Scientist: What surface does the binder cover on this HTH cro/C1-type domain-containing protein from Cytophagales?

Colleague: Mainly two helical stretches and an adjoining loop, where hydrophobic side chains lie beside arginines and glutamines. All structures and binding outcomes here are predictions from modelling, not measurements.

Scientist: The target sequence is: MLTAVPPVKRKLIDIVRTYQGLLKRVDGYLKQDLEHPEIAAYLGLSLTNYYTKRRGERRFSYQDVRLLLERFGTKEELAHYWEFIEVRDKVYNCLQDSHVPLVQYRRLLNLQHYRDLARRRDHPDTWRVEDLELVGQFMESIAYCID

The starting binder, a 94-residue minibinder, is: SKKLKFYIGRALFLIWGLAVNSPNAEEIKERLKKLSEFASEKIEKGLTEENLKAFREAMDNLLKELEPYFGEEVKEVRKELDEIFKKMEKEIKK

Here is the predicted structure of the unmutated complex.
């Protein structure tokens, strides 16, 4: 049965926007006077990679964000993180079950390089938040399968 | 049936993928939403071959509007739609 995003709780776009807010909260937590080499080690990152991410030159991974929220965030913030991860995975699984070809990923995500497209198809942790927003808009508007 | 809803969704998804980068994206998205609602109603009542033909015609009209912007990709999407509609025709005959 083709089902909509679970409408009882929250719309997908609101979950995405809440997660975007968590990213800003994480940035705020990291601007405090902290032992940065300790934080880098906690995340399993080299100090160089940690500062690259802190400067915004690379994104913190979903695992990085989880660990930072576990250490600095509230229980409510962590619950919103997991709510987002659940939605991301449901959207990803829907696309996998539909056998969506790479050309459709290119159309939807405006990505040029084959490697970037293949990574999205194969690994949900490579999805940008914007990727989920674009695909999720279709799934909510059309009530397309999120089982 | 479950398969028919899946195939309709796949067909709508193809056009949505072109529409997101078009100058008329929001209008086309709204038309696709209306087609989805129409499709859901017809599947619930029993999708006929005549309904299927009407769906394809509506999608072809949308593709004609997208042709000036995405000519080569529209050709590919038409081929992908042909395959999906063949599968839906088989499903209706069951």
């Amino acid at each position: 049965m083709l089902t909509a995003v679970p409408p009882v709780k929250r719309k997908l776009i609101d979950i995405v926007r809440t997660y975007q807010g968590l990213l800003k909260r994480v940035d705020g937590y990291l601007k405090q006077d902290l032992e940065h080499p300790e934080i880098a080690a906690y995340l399993g990152l080299s100090l160089t990679n940690y500062y690259t991410k802190r400067r915004g030159e690379r994104r913190f991974s979903y695992q990085d964000v989880r660990l930072l929220l576990e250490r600095f965030g509230t229980k409510e913030e962590l619950a919103h993180y997991w709510e987002f991860i659940e939605v991301r995975d449901k959207v990803y699984n829907c696309l996998q079950d539909s056998h969506v070809p790479l050309v459709q990923y290119r159309r939807l995500l405006n990505l040029q390089h084959y490697r970037d497209l293949a990574r999205r198809r194969d690994h949900p942790d490579t999805w940008r938040v914007e990727d989920l927003e674009l695909v999720g808009q279709f799934m909510e508007s059309i009530a397309y399968c999120i089982d | 049936s479950k398969k028919l809803k899946f195939y309709i969704g796949r067909a709508l998804f193809l056009i949505w993928g072109l529409a997101v980068n078009s100058p008329n994206a929001e209008e086309i998205k709204e038309r696709l939403k209306k087609l989805s609602e129409f499709a859901s109603e017809k599947i619930e009542k029993g999708l006929t071959e005549e309904n299927l033909k009407a769906f394809r015609e509506a999608m072809d009209n949308l593709l004609k509007e997208l042709e000036p912007y995405f000519g080569e990709e529209v050709k590919e999407v038409r081929k992908e739609l042909d395959e999906i509609f063949k599968k839906m025709e088989k499903e209706i005959k069951k």

What does K5S/W16Y/S36D do?

Colleague: It ranks far worse. Originally, binder Lys5 touches target Leu2, while Trp16 rests against target Gln137, Phe138, Ser141 and Ile142, the last also touching binder Ser36. The variant has no reliable placement. A smaller ring or a charge beside Ile142 could hurt, but the effects are inseparable.

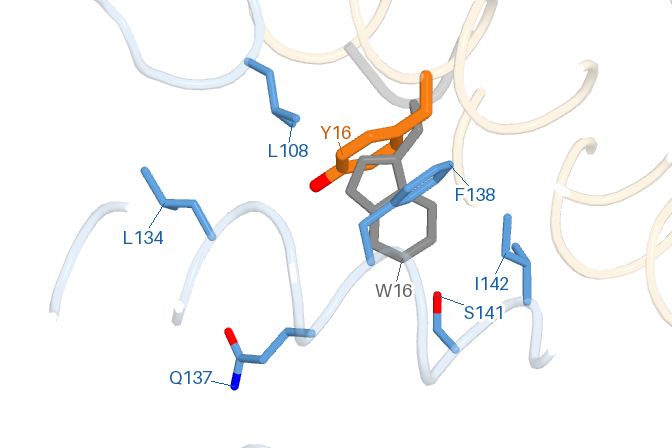
W16Y near target Gln137, Phe138, Ser141 and Ile142, with the old side chain gray, the new one orange and target residues blue. Here and below, any dashes link polar atoms that lie close in one sampled model; only those that persist from model to model count as bonds in the text.

Scientist: And N21D/E73A?

Colleague: The predicted effect is strongly negative. Binder Asn21 starts out hydrogen-bonded to the backbone of target Arg107, and Glu73 forms salt bridges with target Arg106 and Arg107. Aspartate lacks asparagine's donor group and alanine has no charge, so either could explain the uncertain binding mode.

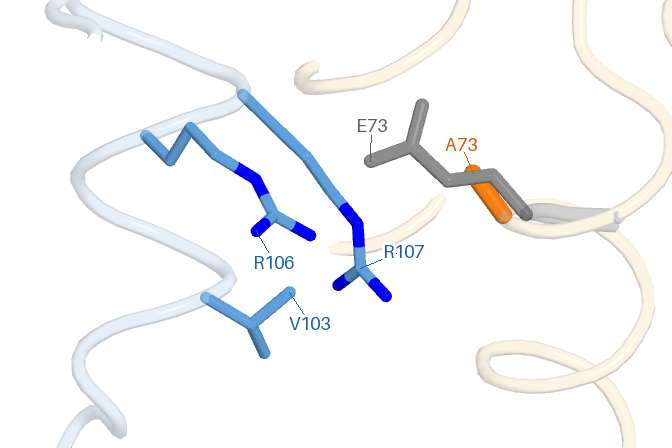
E73A, overlaid on the earlier pose, beside target Arg106 and Arg107.

Scientist: What about L14Q alone?

Colleague: It ranks worse. Binder Leu14 only grazes target Gln104 and Arg107, so its contacts hardly explain why the model cannot place the variant with confidence. Perhaps leucine also supports the binder's own fold.

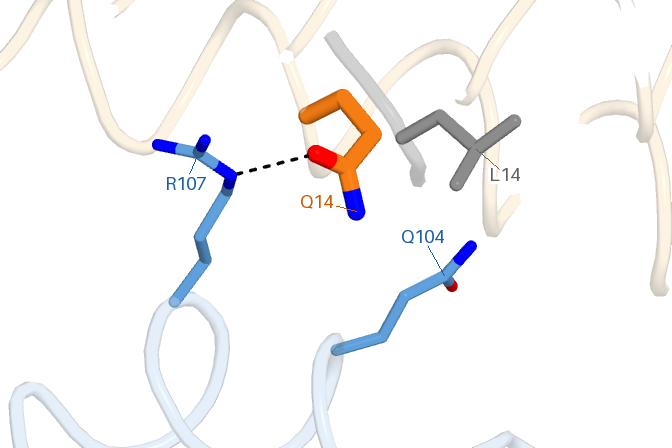
L14Q beside target Gln104 and Arg107.

Scientist: How does L14T/E80W fare?

Colleague: It underperforms badly in silico, leaving the complex uncertain. Tryptophan cannot keep binder Glu80's salt bridge to target Arg107, and threonine suits a helix less than leucine does. Both may contribute.

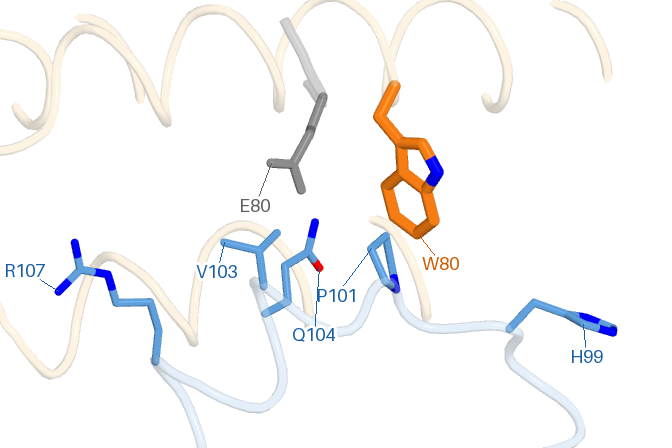
E80W near target Gln104 and Arg107.

Scientist: What happens with G17R?

Colleague: That ranks far worse. Binder Gly17, in the first helix, lightly brushes target Gln104, Arg107 and Leu108. With arginine, no dependable arrangement emerges. I infer that it is too long for the space, and it may repel Arg107.

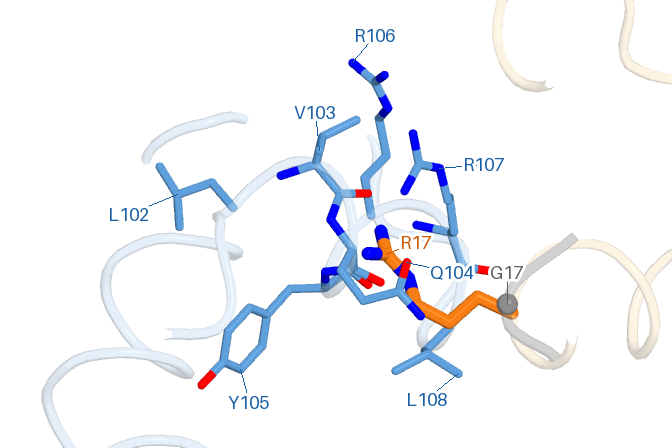
G17R, overlaid on the earlier pose, near target Gln104, Arg107 and Leu108.

Scientist: And the pair R10Y/N21Y?

Colleague: The predicted effect is large and negative. Binder Arg10 and Asn21 hydrogen-bond to the target backbone at Ser98 and Arg107, respectively. The variant's position is unclear, and this round cannot tell us which tyrosine is responsible.

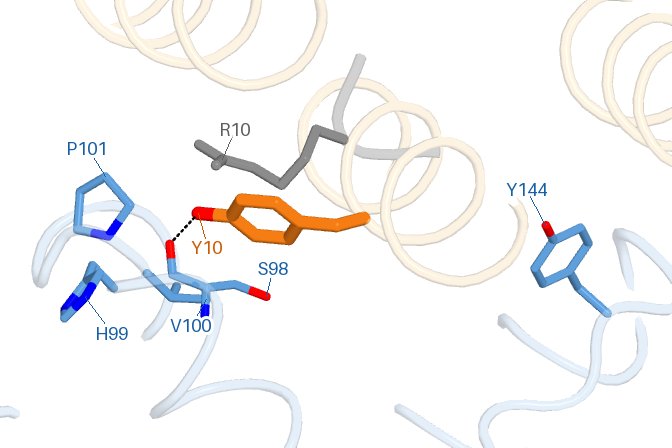
R10Y near target Ser98, His99, Val100 and Pro101.

Scientist: What comes of L14Y/W16S?

Colleague: A far worse ranking, with no trustworthy fit. Serine cannot cover target Phe138 and Ile142 as binder Trp16 does, a plausible cause, though the added bulk at binder position 14 may matter too.

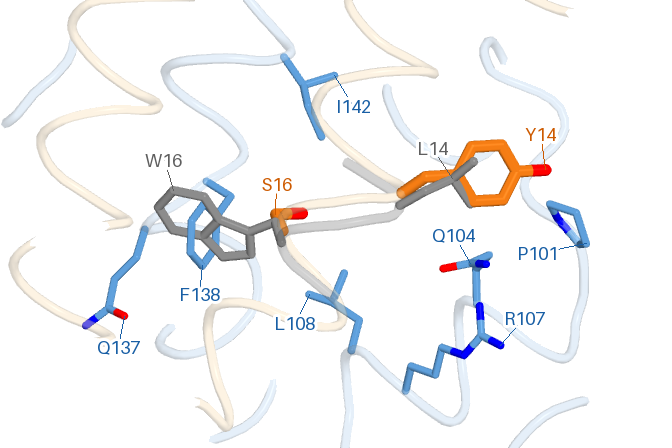
W16S and L14Y with target Gln104, Arg107, Phe138 and Ile142.

Scientist: How about K29M/E73Q?

Colleague: It underperforms in silico, and its placement is doubtful. Methionine cannot reproduce the hydrogen bond from binder Lys29 to target Gln137. Glutamine keeps Glu73's shape but lacks the charge that complements the target's arginines.

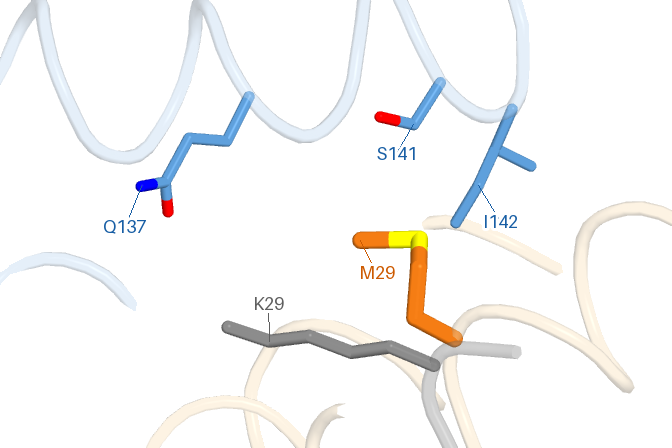
K29M near target Gln137, Ser141 and Ile142.

Scientist: What does F6T/F13W/G17F give?

Colleague: It ranks much worse. Binder Phe6 lies against target Ser98, and Phe13 nestles among target Leu95, Val100, Gln104, Leu108 and Phe138, its backbone hydrogen-bonding to Gln104. Larger rings at 13 and 17, a helical turn apart, may crowd the interface, but there is no reliable model to confirm that.

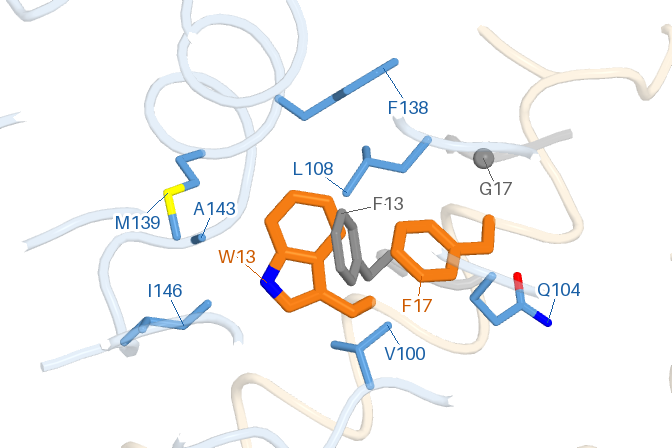
F13W and G17F near target Val100, Gln104, Leu108 and Phe138.

Scientist: And K2M/F13Y/G17L?

Colleague: The predicted effect is heavily negative, and the binding mode is unresolved. Binder Lys2 has no lasting target contact to lose. I suspect tyrosine's hydroxyl in Phe13's largely hydrophobic pocket, or leucine's bulk at 17.

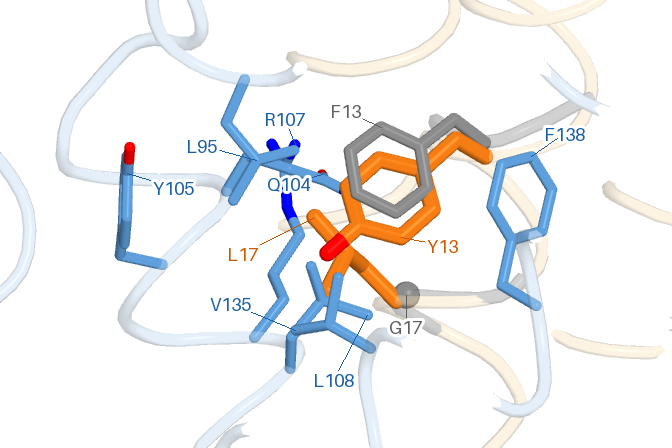
F13Y and G17L, overlaid on the earlier pose, near target Leu95, Gln104, Leu108 and Phe138.

Scientist: What is the result of N21H/S36N?

Colleague: It ranks better and becomes the best design so far. Binder His21 keeps the hydrogen bond to target Arg107's backbone, adds one to Leu108's, and leans against Asn110. Asn36 touches target Ile142, as serine did. Binder Arg10, Leu14 and Val77 settle against target Pro101, Gln104 and Arg107, respectively, while Phe13 loses its Leu95 contact and its hydrogen bond. Histidine's extra bonding may help, but neither substitution is tested alone.

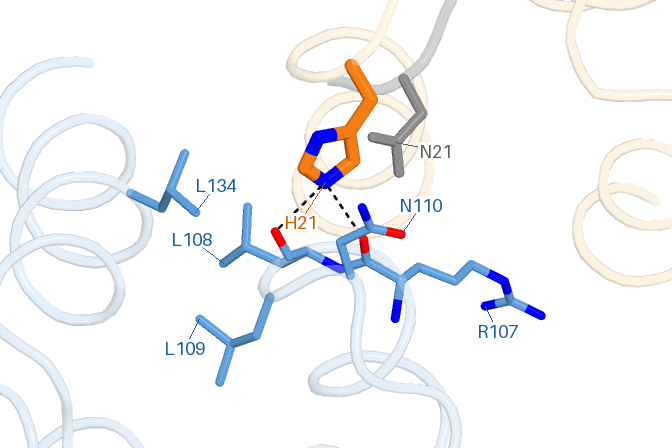
N21H beside target Arg107, Leu108 and Asn110.

Scientist: Building on that, what about R10Y/K33I/A58V?

Colleague: It outperforms the best design so far in silico, so all three carry forward. Where binder Arg10 touched target Pro101, Tyr10 also covers Val100 and Gln104. Ile33 meets target Ser141 as lysine did, and position 58 still has no steady target contact. Binder Phe6 gains target His99 and Val100, Phe13 gains Tyr105, and Glu73 loses its packing against Arg107. The ring's broader coverage may help, suggesting that the earlier R10Y/N21Y result reflects N21Y or the different background.

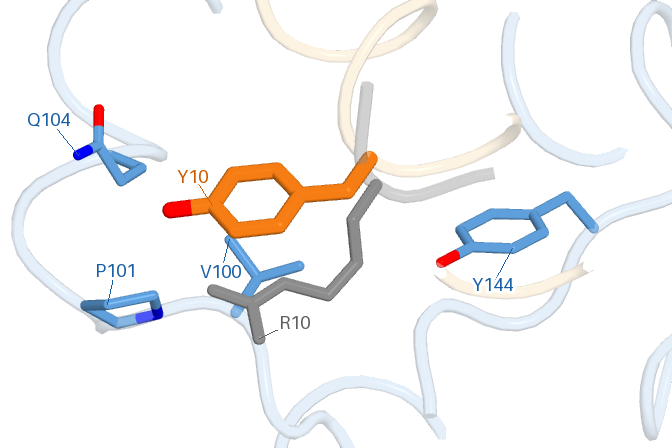
R10Y beside target Val100, Pro101 and Gln104.

Scientist: How does K5H/H21F/E76K compare?

Colleague: It ranks far worse, with no convincing placement. Binder Lys5 by now has no stable target contact, but phenylalanine cannot make His21's hydrogen bonds. E76K also puts a positive charge where binder Glu76 forms salt bridges with target Arg106 and Arg107.

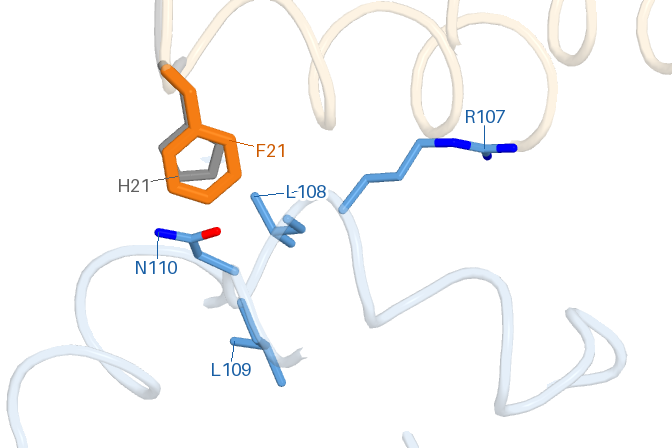
H21F, overlaid on the earlier pose, near target Arg107, Leu108 and Asn110.

Scientist: And Y10M/W16I/S40D?

Colleague: It underperforms by a wide margin in silico. The binder gives up the rings that cover target Pro101 and Phe138, while its Ser40 has no persistent target contact. Lost aromatic surface could be why the complex becomes uncertain.

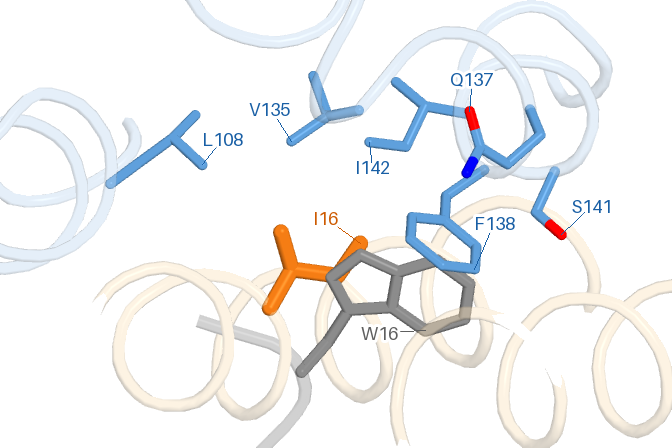
W16I near target Gln137, Phe138, Ser141 and Ile142.

Scientist: What does G17S do?

Colleague: The predicted effect is positive, and the substitution stays. Binder Gly17 only skims target Arg107 and Leu108, whereas serine sits snugly against both, although binder Phe6 loses touch with target Val100. Serine probably fills a gap too small for arginine, phenylalanine or leucine.

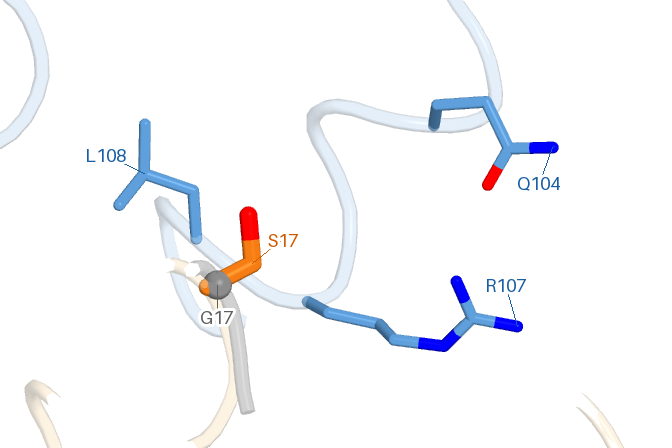
G17S beside target Gln104, Arg107 and Leu108.

Scientist: Which design is best overall?

Colleague: The one carrying R10Y/G17S/N21H/K33I/S36N/A58V. It ranks far better than the start, with a confidently predicted interface. Its sequence is: SKKLKFYIGYALFLIWSLAVHSPNAEEIKERLIKLNEFASEKIEKGLTEENLKAFREVMDNLLKELEPYFGEEVKEVRKELDEIFKKMEKEIKK

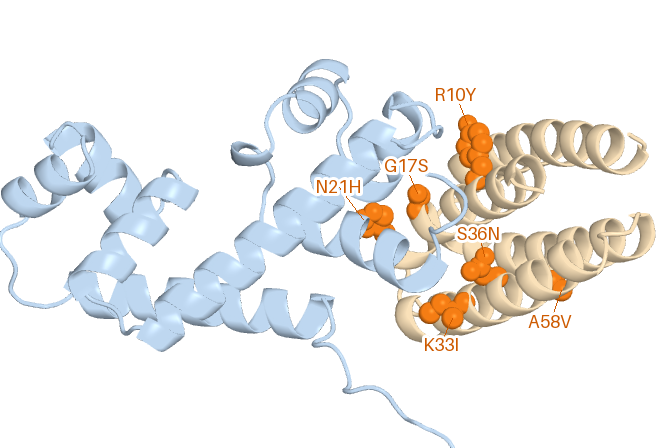
The final complex, with the target pale blue, the binder pale orange and side chains that differ from the start as orange spheres.

Scientist: So what does this target want from a binder?

Colleague: The predictions favor a first helix with an aromatic face: Tyr10 over target Val100 and Pro101, hydrogen-bonding to Gln104; Phe13 against target Tyr105, Leu108 and Phe138; and Trp16 over target Phe138 and Ile142. Binder position 17 suits a small residue such as serine, and 21 a compact hydrogen-bond donor such as histidine, facing the target backbone at Arg107 and Leu108.

Around that face, binder Lys29 and Asn36 hydrogen-bond to target Gln137 and the Ile142 backbone. Binder Glu76 pairs with target Arg106 and Arg107, and Glu80 with Arg107.

The predictions disfavor arginine at binder position 17 and glutamine at 14. Less certainly, since those substitutions come in groups, they argue against other bulky residues at 17, replacing Phe13 or Trp16, putting aspartate, tyrosine or phenylalanine at 21, and removing negative charge opposite the target's arginines.